Side-chain replacements in a minibinder against tubulin-specific chaperone A

A tyrosine, the second of an adjacent pair, sat near the middle of a largely helical binding site on tubulin-specific chaperone A from Sordariomycetes. A 65-residue minibinder was modelled with its second helix lying along this site. All structures and outcomes here were computed rather than measured, with each effect on binding judged from how a predicted interface scored.

Target sequence: MPAPSPLTIATQAVNRLVKEEQYYQKELAQQTERVKKLEAEAANSKDGGGDDNAEFMLRQERKAIEETKTMFLPLSEKIGEAVRRLEEQIATAESEGGSADEMAKAKEALESGRAVGQPAAV

Starting binder sequence: SKKSKLAAISIAQAIVEVVMDGLIGATRKYMPSEKKQEALVSVLRNTKRSLRIRLLKMRLAVEDQ

Each variant was made from, and compared with, the best design at that point, called the parent. Replacements always refer to the binder.

The N46R variant came out behind the starting design in the prediction. The asparagine had only grazed target Q60 and A64. Arginine hydrogen-bonded to Q60, and binder K35 gained a salt bridge with target D51. These added contacts did not explain the decline.

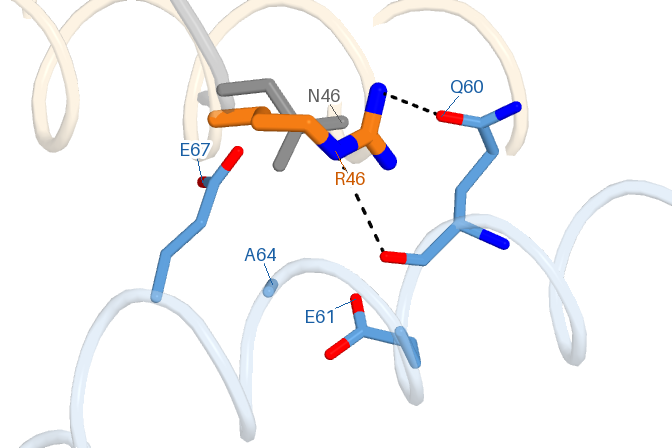
N46R is shown with the old side chain in gray, the new one in orange and target Q60, E61, A64 and E67 in blue. These views use one predicted model apiece and draw its polar contacts as dashes; only those that persist from model to model count as bonds in the text.

D64Q scored about level with the parent. Near the binder's C-terminus, the aspartate had formed a salt bridge with target K78 while lying close to the like charge of target E81. Glutamine touched both only lightly, and binder V43 picked up contact with target F56. Removing an attraction and a repulsion together may have cancelled out, and the aspartate stayed.

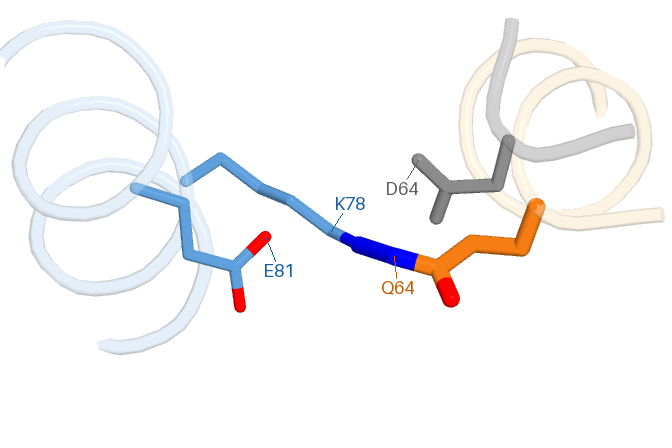
D64Q is shown beside target K78 and E81.

Shortening an acidic side chain with E38D also made no real difference to the score. Glutamate had rested against target M57, which aspartate scarcely reached. That contact, early in the binder helix, apparently contributed little. The replacement was not kept.

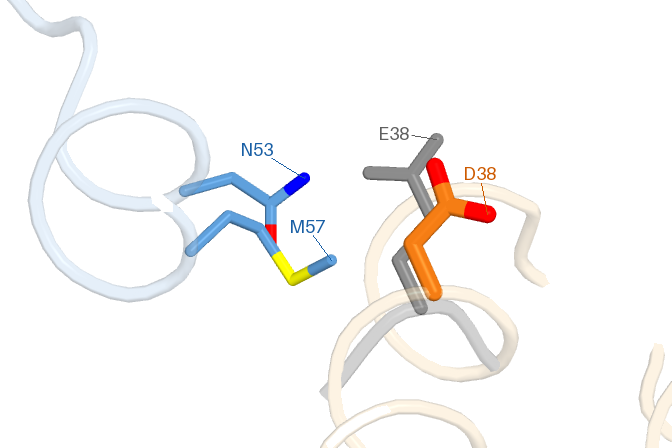
E38D is shown with target N53 and M57.

S42T scored above the parent and was carried forward. Where serine had merely brushed target M57 and Q60, threonine packed against M57 and E61. Binder K35 also gained a backbone hydrogen bond with target N53, and binder V43 met target F56. The extra methyl group probably filled a small gap between the helices.

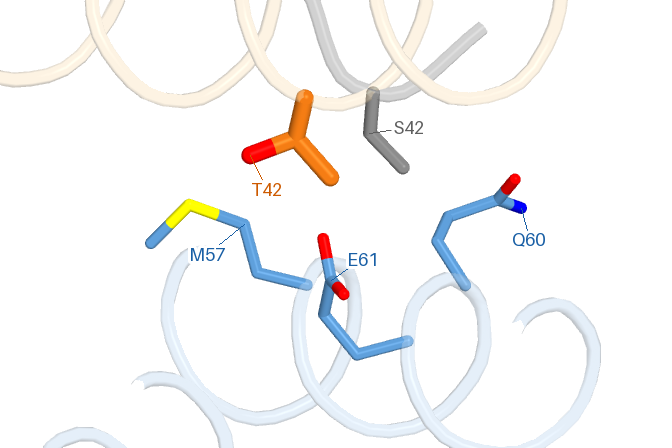
S42T is shown among target M57, Q60 and E61.

The I53R variant fell far behind its T42 parent in the prediction. Isoleucine had nestled among target Y24, E67 and M71, and arginine retained only M71. The disturbance spread along the binder: T42 left target M57, R45 lost its salt bridge to target E61, and S50 lost its hydrogen bond to target E67. A long, charged side chain seemed a poor fit for this central, largely nonpolar spot.

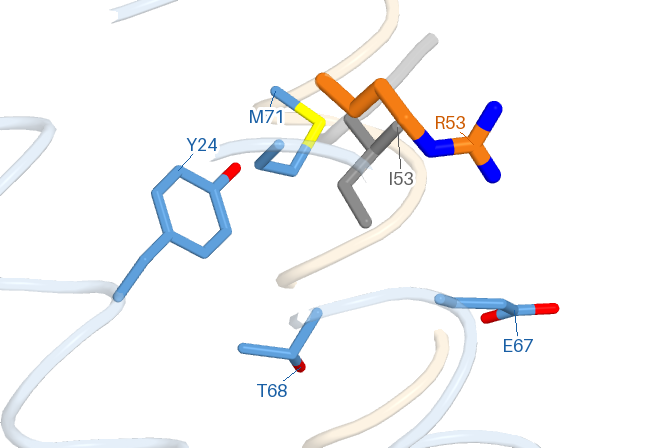
I53R is shown with target Y24, E67, T68 and M71.

L60D was greatly inferior by the score. Both leucine and aspartate lay against target K78, but the new negative charge formed no salt bridge with it, and binder L56 lost contact with target M71. Lysine has a long hydrocarbon stem as well as a charged tip, and position 60 probably suited a side chain that could cover the stem. Aspartate is also a weak helix former.

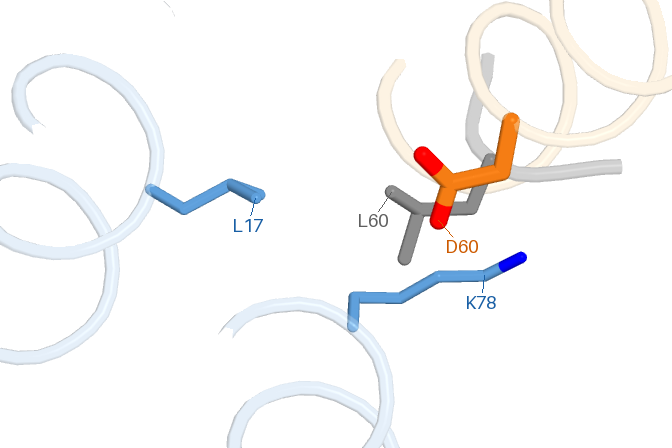
L60D is shown near target L17 and K78.

Combining R45Q with R52I gave a variant that scored far below the parent. Binder R45 had formed a salt bridge with target E61 and leaned on target R34, whereas glutamine found no lasting partner. Binder R52 had paired with target E20, packed against Y23 and hydrogen-bonded to Y24, whereas isoleucine just skimmed Y24. Other contacts came and went along the helix. Losing the arginines' reach and charge was the likely cause, though this variant could not apportion the cost.

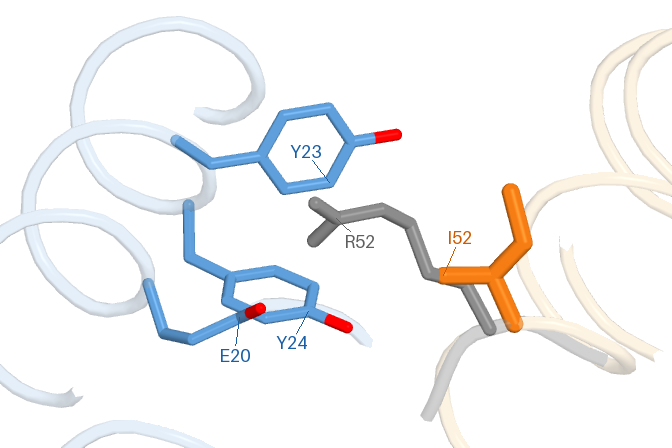
R52I is shown with target E20, Y23 and Y24.

N46R, now made on the T42 parent, again came out behind in the prediction. Here asparagine had hydrogen-bonded to the backbone of target Q60. Arginine bonded to Q60 and formed a salt bridge with target E67, but lay against the positive target K63, while binder S50 lost its bond to E67. Those costs may have outweighed the new salt bridge, although they did not account for the earlier N46R result.

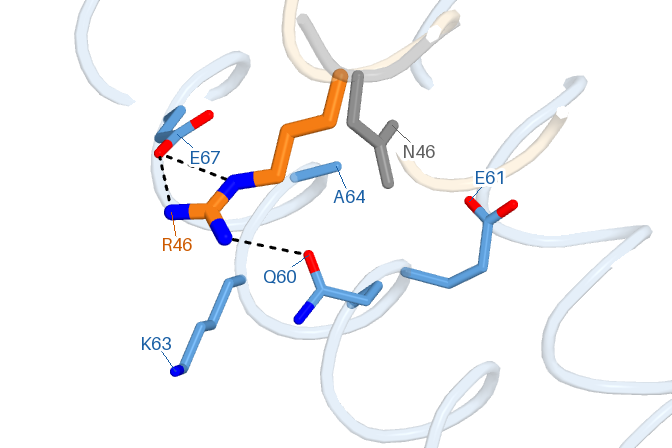
N46R is shown among target Q60, E61, K63, A64 and E67.

The variant carrying R59K and L60P was far inferior by the score. In the parent, binder R59 had lain against target R16 and binder L60 against target K78. The variant could not be placed reliably on the target, so its contacts could not be read. Proline lacks the backbone hydrogen that helical bonding requires and was the likelier culprit, but neither replacement was tested alone.

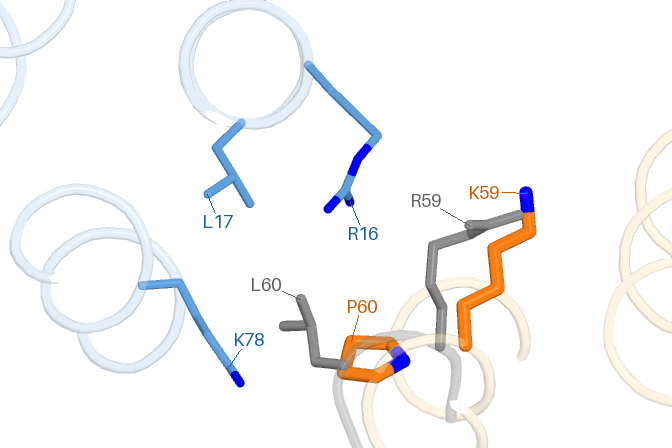
R59K and L60P are shown with target R16, L17 and K78.

S50K left the score essentially unchanged and was not adopted. Serine had hydrogen-bonded to target E67, which lysine hardly touched despite its complementary charge. Binder N46 gained a hydrogen bond to target Q60, and binder T42 slipped off target E61. The serine's bond appeared dispensable.

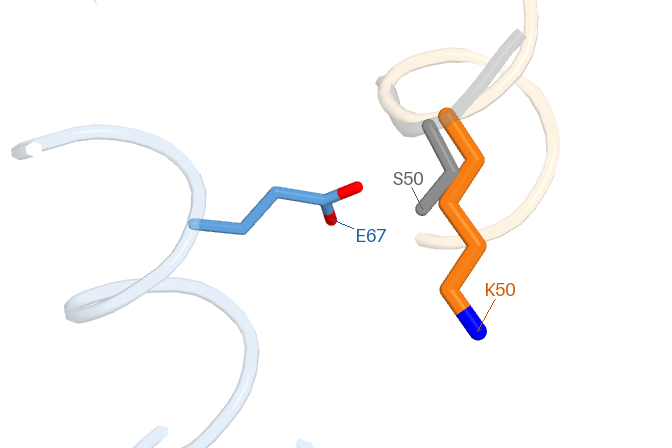
S50K is shown next to target E67.

Together, K48I and L56F scored below the parent. Binder K48 had only fleeting contact with target Y23, and isoleucine made no stable contact. At position 56, leucine had packed against target E20 and M71, while phenylalanine kept M71, left E20 and reached L17 and L75. The broader nonpolar contact looked favorable and did not explain the result, which could have come from either replacement.

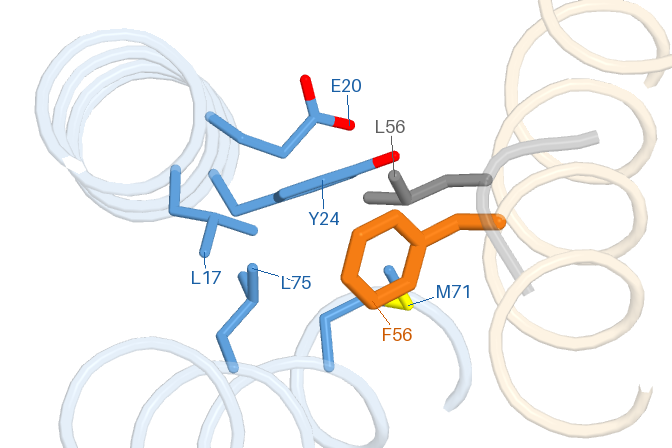
L56F is shown among target L17, E20, Y24, M71 and L75.

R45D with R49S came out behind in the prediction. Reversing the charge at position 45 exchanged the salt bridge to target E61 for one to target R34, and put the aspartate near the negative target E27. Binder R49 had packed against target A64 and formed a salt bridge with E67, whereas serine made only glancing contact with target E27, Q31 and T68. The new charge pair apparently could not offset the combined losses.

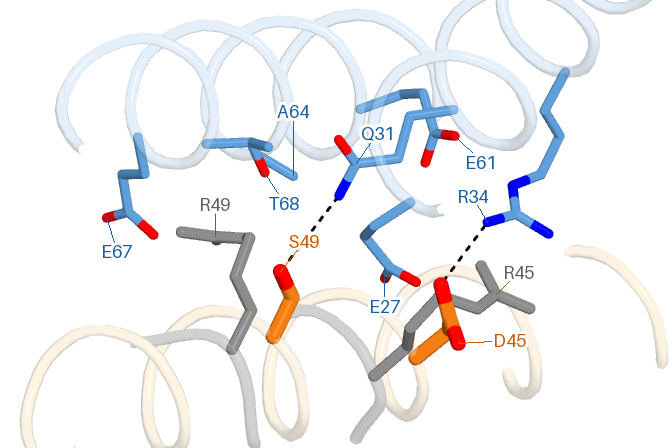
R45D and R49S are shown with target E27, Q31, R34, E61, A64, E67 and T68.

The R49L variant was superior by the score and became the parent. Leucine gave up the salt bridge to target E67, kept contact with A64 and added packing against target Y24 and E27. An exposed salt bridge often yields little because water competes for both charges, so a closer fit against the tyrosine's helix may have been worth more.

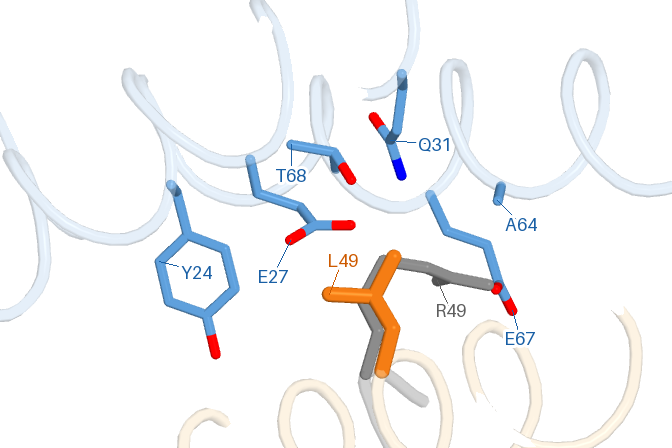
R49L is shown among target Y24, E27, Q31, A64, E67 and T68.

K57H scored below this new parent. Lysine had lain along target M71 and hydrogen-bonded to target T70. Histidine kept only the M71 contact, and binder R52 lost its hydrogen bond to target Y24. The shorter, stiffer side chain probably could not cover the methionine and reach the threonine at once.

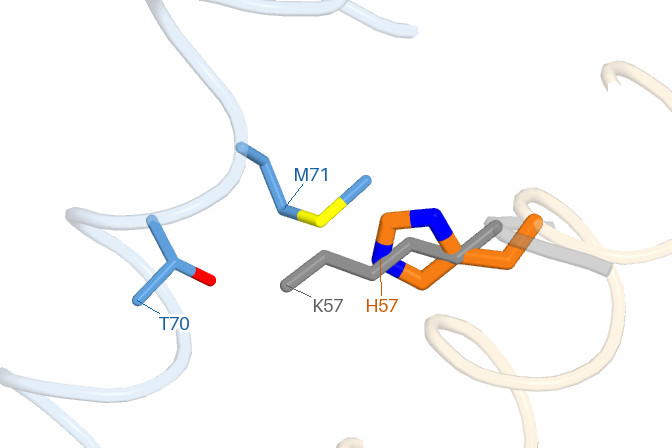
K57H is shown beside target T70 and M71.

The pairing of L49N and L60F came out ahead in the prediction, and both replacements were carried forward. At position 49, asparagine traded leucine's packing for a hydrogen bond to target T68. At position 60, where leucine had packed only against target K78, phenylalanine also reached target L17, P74 and L75. Binder K35 and R52 added packing against target N53 and Y24, respectively, and binder E63 formed a salt bridge with target K78. Filling a nonpolar hollow with the ring was a plausible source of the gain, but the asparagine's share could not be separated.

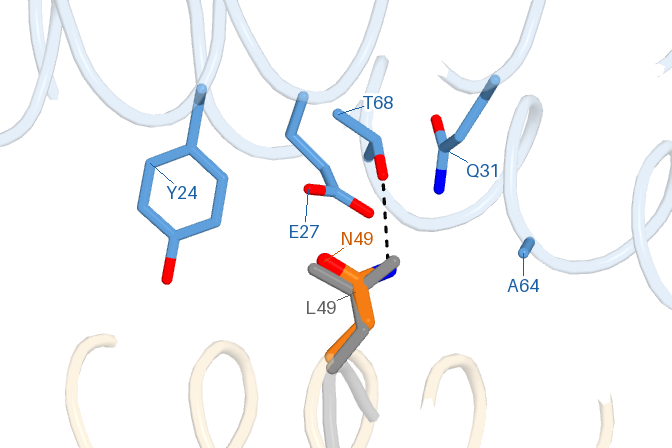
L49N is shown with target Y24, E27, Q31, A64 and T68.

R45Y scored far below the updated parent. Arginine had held its salt bridge with target E61 while lying against target R34, and tyrosine made no persistent contact. As a lone replacement, it suggested that the arginine was valuable despite the positive charge next to it, in line with the paired variants that had removed it.

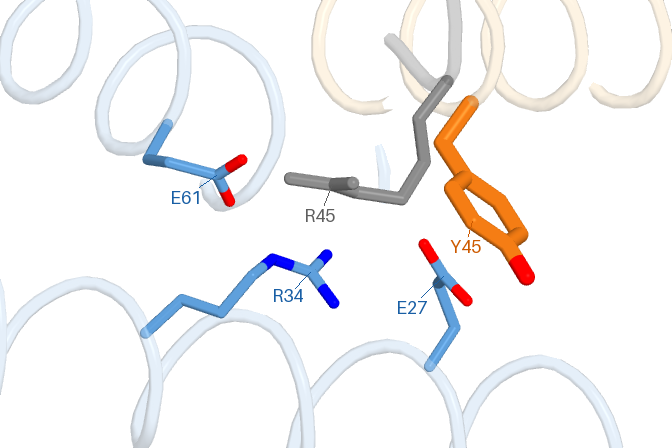
R45Y is shown near target E27, R34 and E61.

With R52W, the design dropped far behind in the prediction. Tryptophan hydrogen-bonded to target E20 but lost arginine's salt bridge there, its packing against target Y23 and Y24, and its hydrogen bond to Y24. Binder N49 also switched from target T68 to Y23 and E27. A rigid, neutral ring seemed unable to serve the acid and the tyrosines together as arginine had.

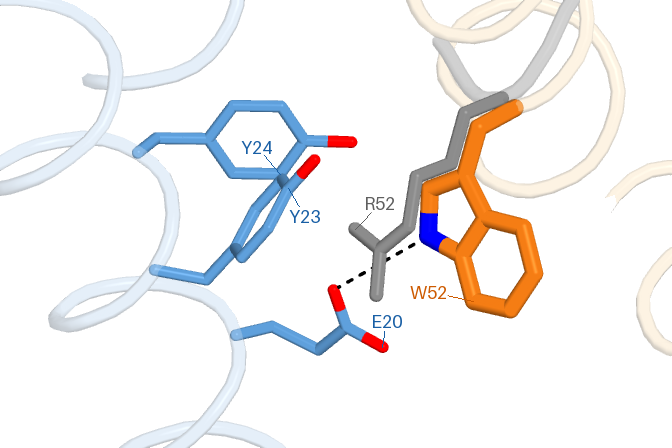
R52W is shown with target E20, Y23 and Y24.

K48M was inferior by the score. Lysine had sat at the edge of the interface, just brushing target Y23, and methionine found no steady partner. The clearer change came one helical turn away, where binder R52 gave up its salt bridge to target E20 and hydrogen bond to Y24, bonding to Y23 instead. The cost may therefore have been indirect.

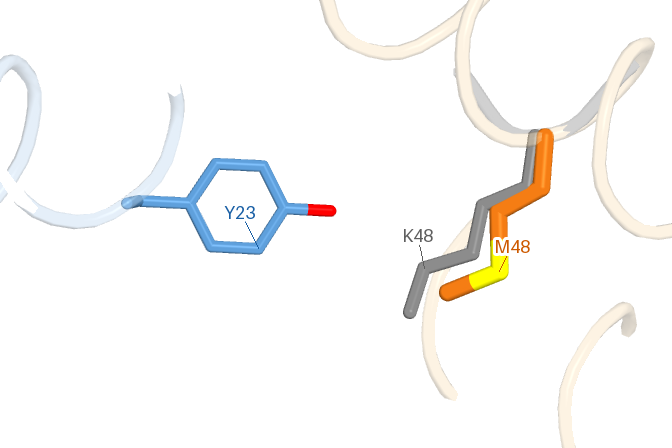
K48M is shown beside target Y23.

The best design overall was the L49N and L60F variant, which differed from the start by S42T, R49N and L60F. It scored far above the starting design, and its interface was predicted with confidence.

Final binder sequence: SKKSKLAAISIAQAIVEVVMDGLIGATRKYMPSEKKQEALVTVLRNTKNSLRIRLLKMRFAVEDQ

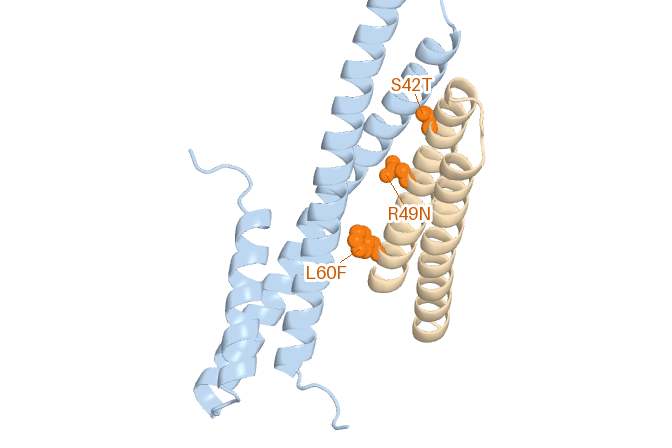
The whole final complex is shown with the target in pale blue, the binder in pale orange and the side chains that differ from the start as orange spheres.

The predictions favored a binder helix that combined nonpolar packing with well-placed arginines, and positions 45, 52, 53 and 60 appeared to carry the interface. They preferred arginine at 45 to reach target E61, and at 52 to engage target E20, Y23 and Y24. Position 53 suited a compact hydrophobic side chain against target Y24 and M71. Position 60 suited a large one beside target K78, with phenylalanine also covering L17, P74 and L75.

In support, the predictions favored threonine at binder position 42, asparagine at 46, lysines at 48 and 57, and a medium-sized residue at 49, either leucine or, alongside F60, asparagine. Binder positions 38, 50 and 64 tolerated the replacements tried. The choices to avoid, by the score, were charged side chains at 53 or 60, giving up R45 or R52, arginine at 46 and, probably, proline within the binding helix.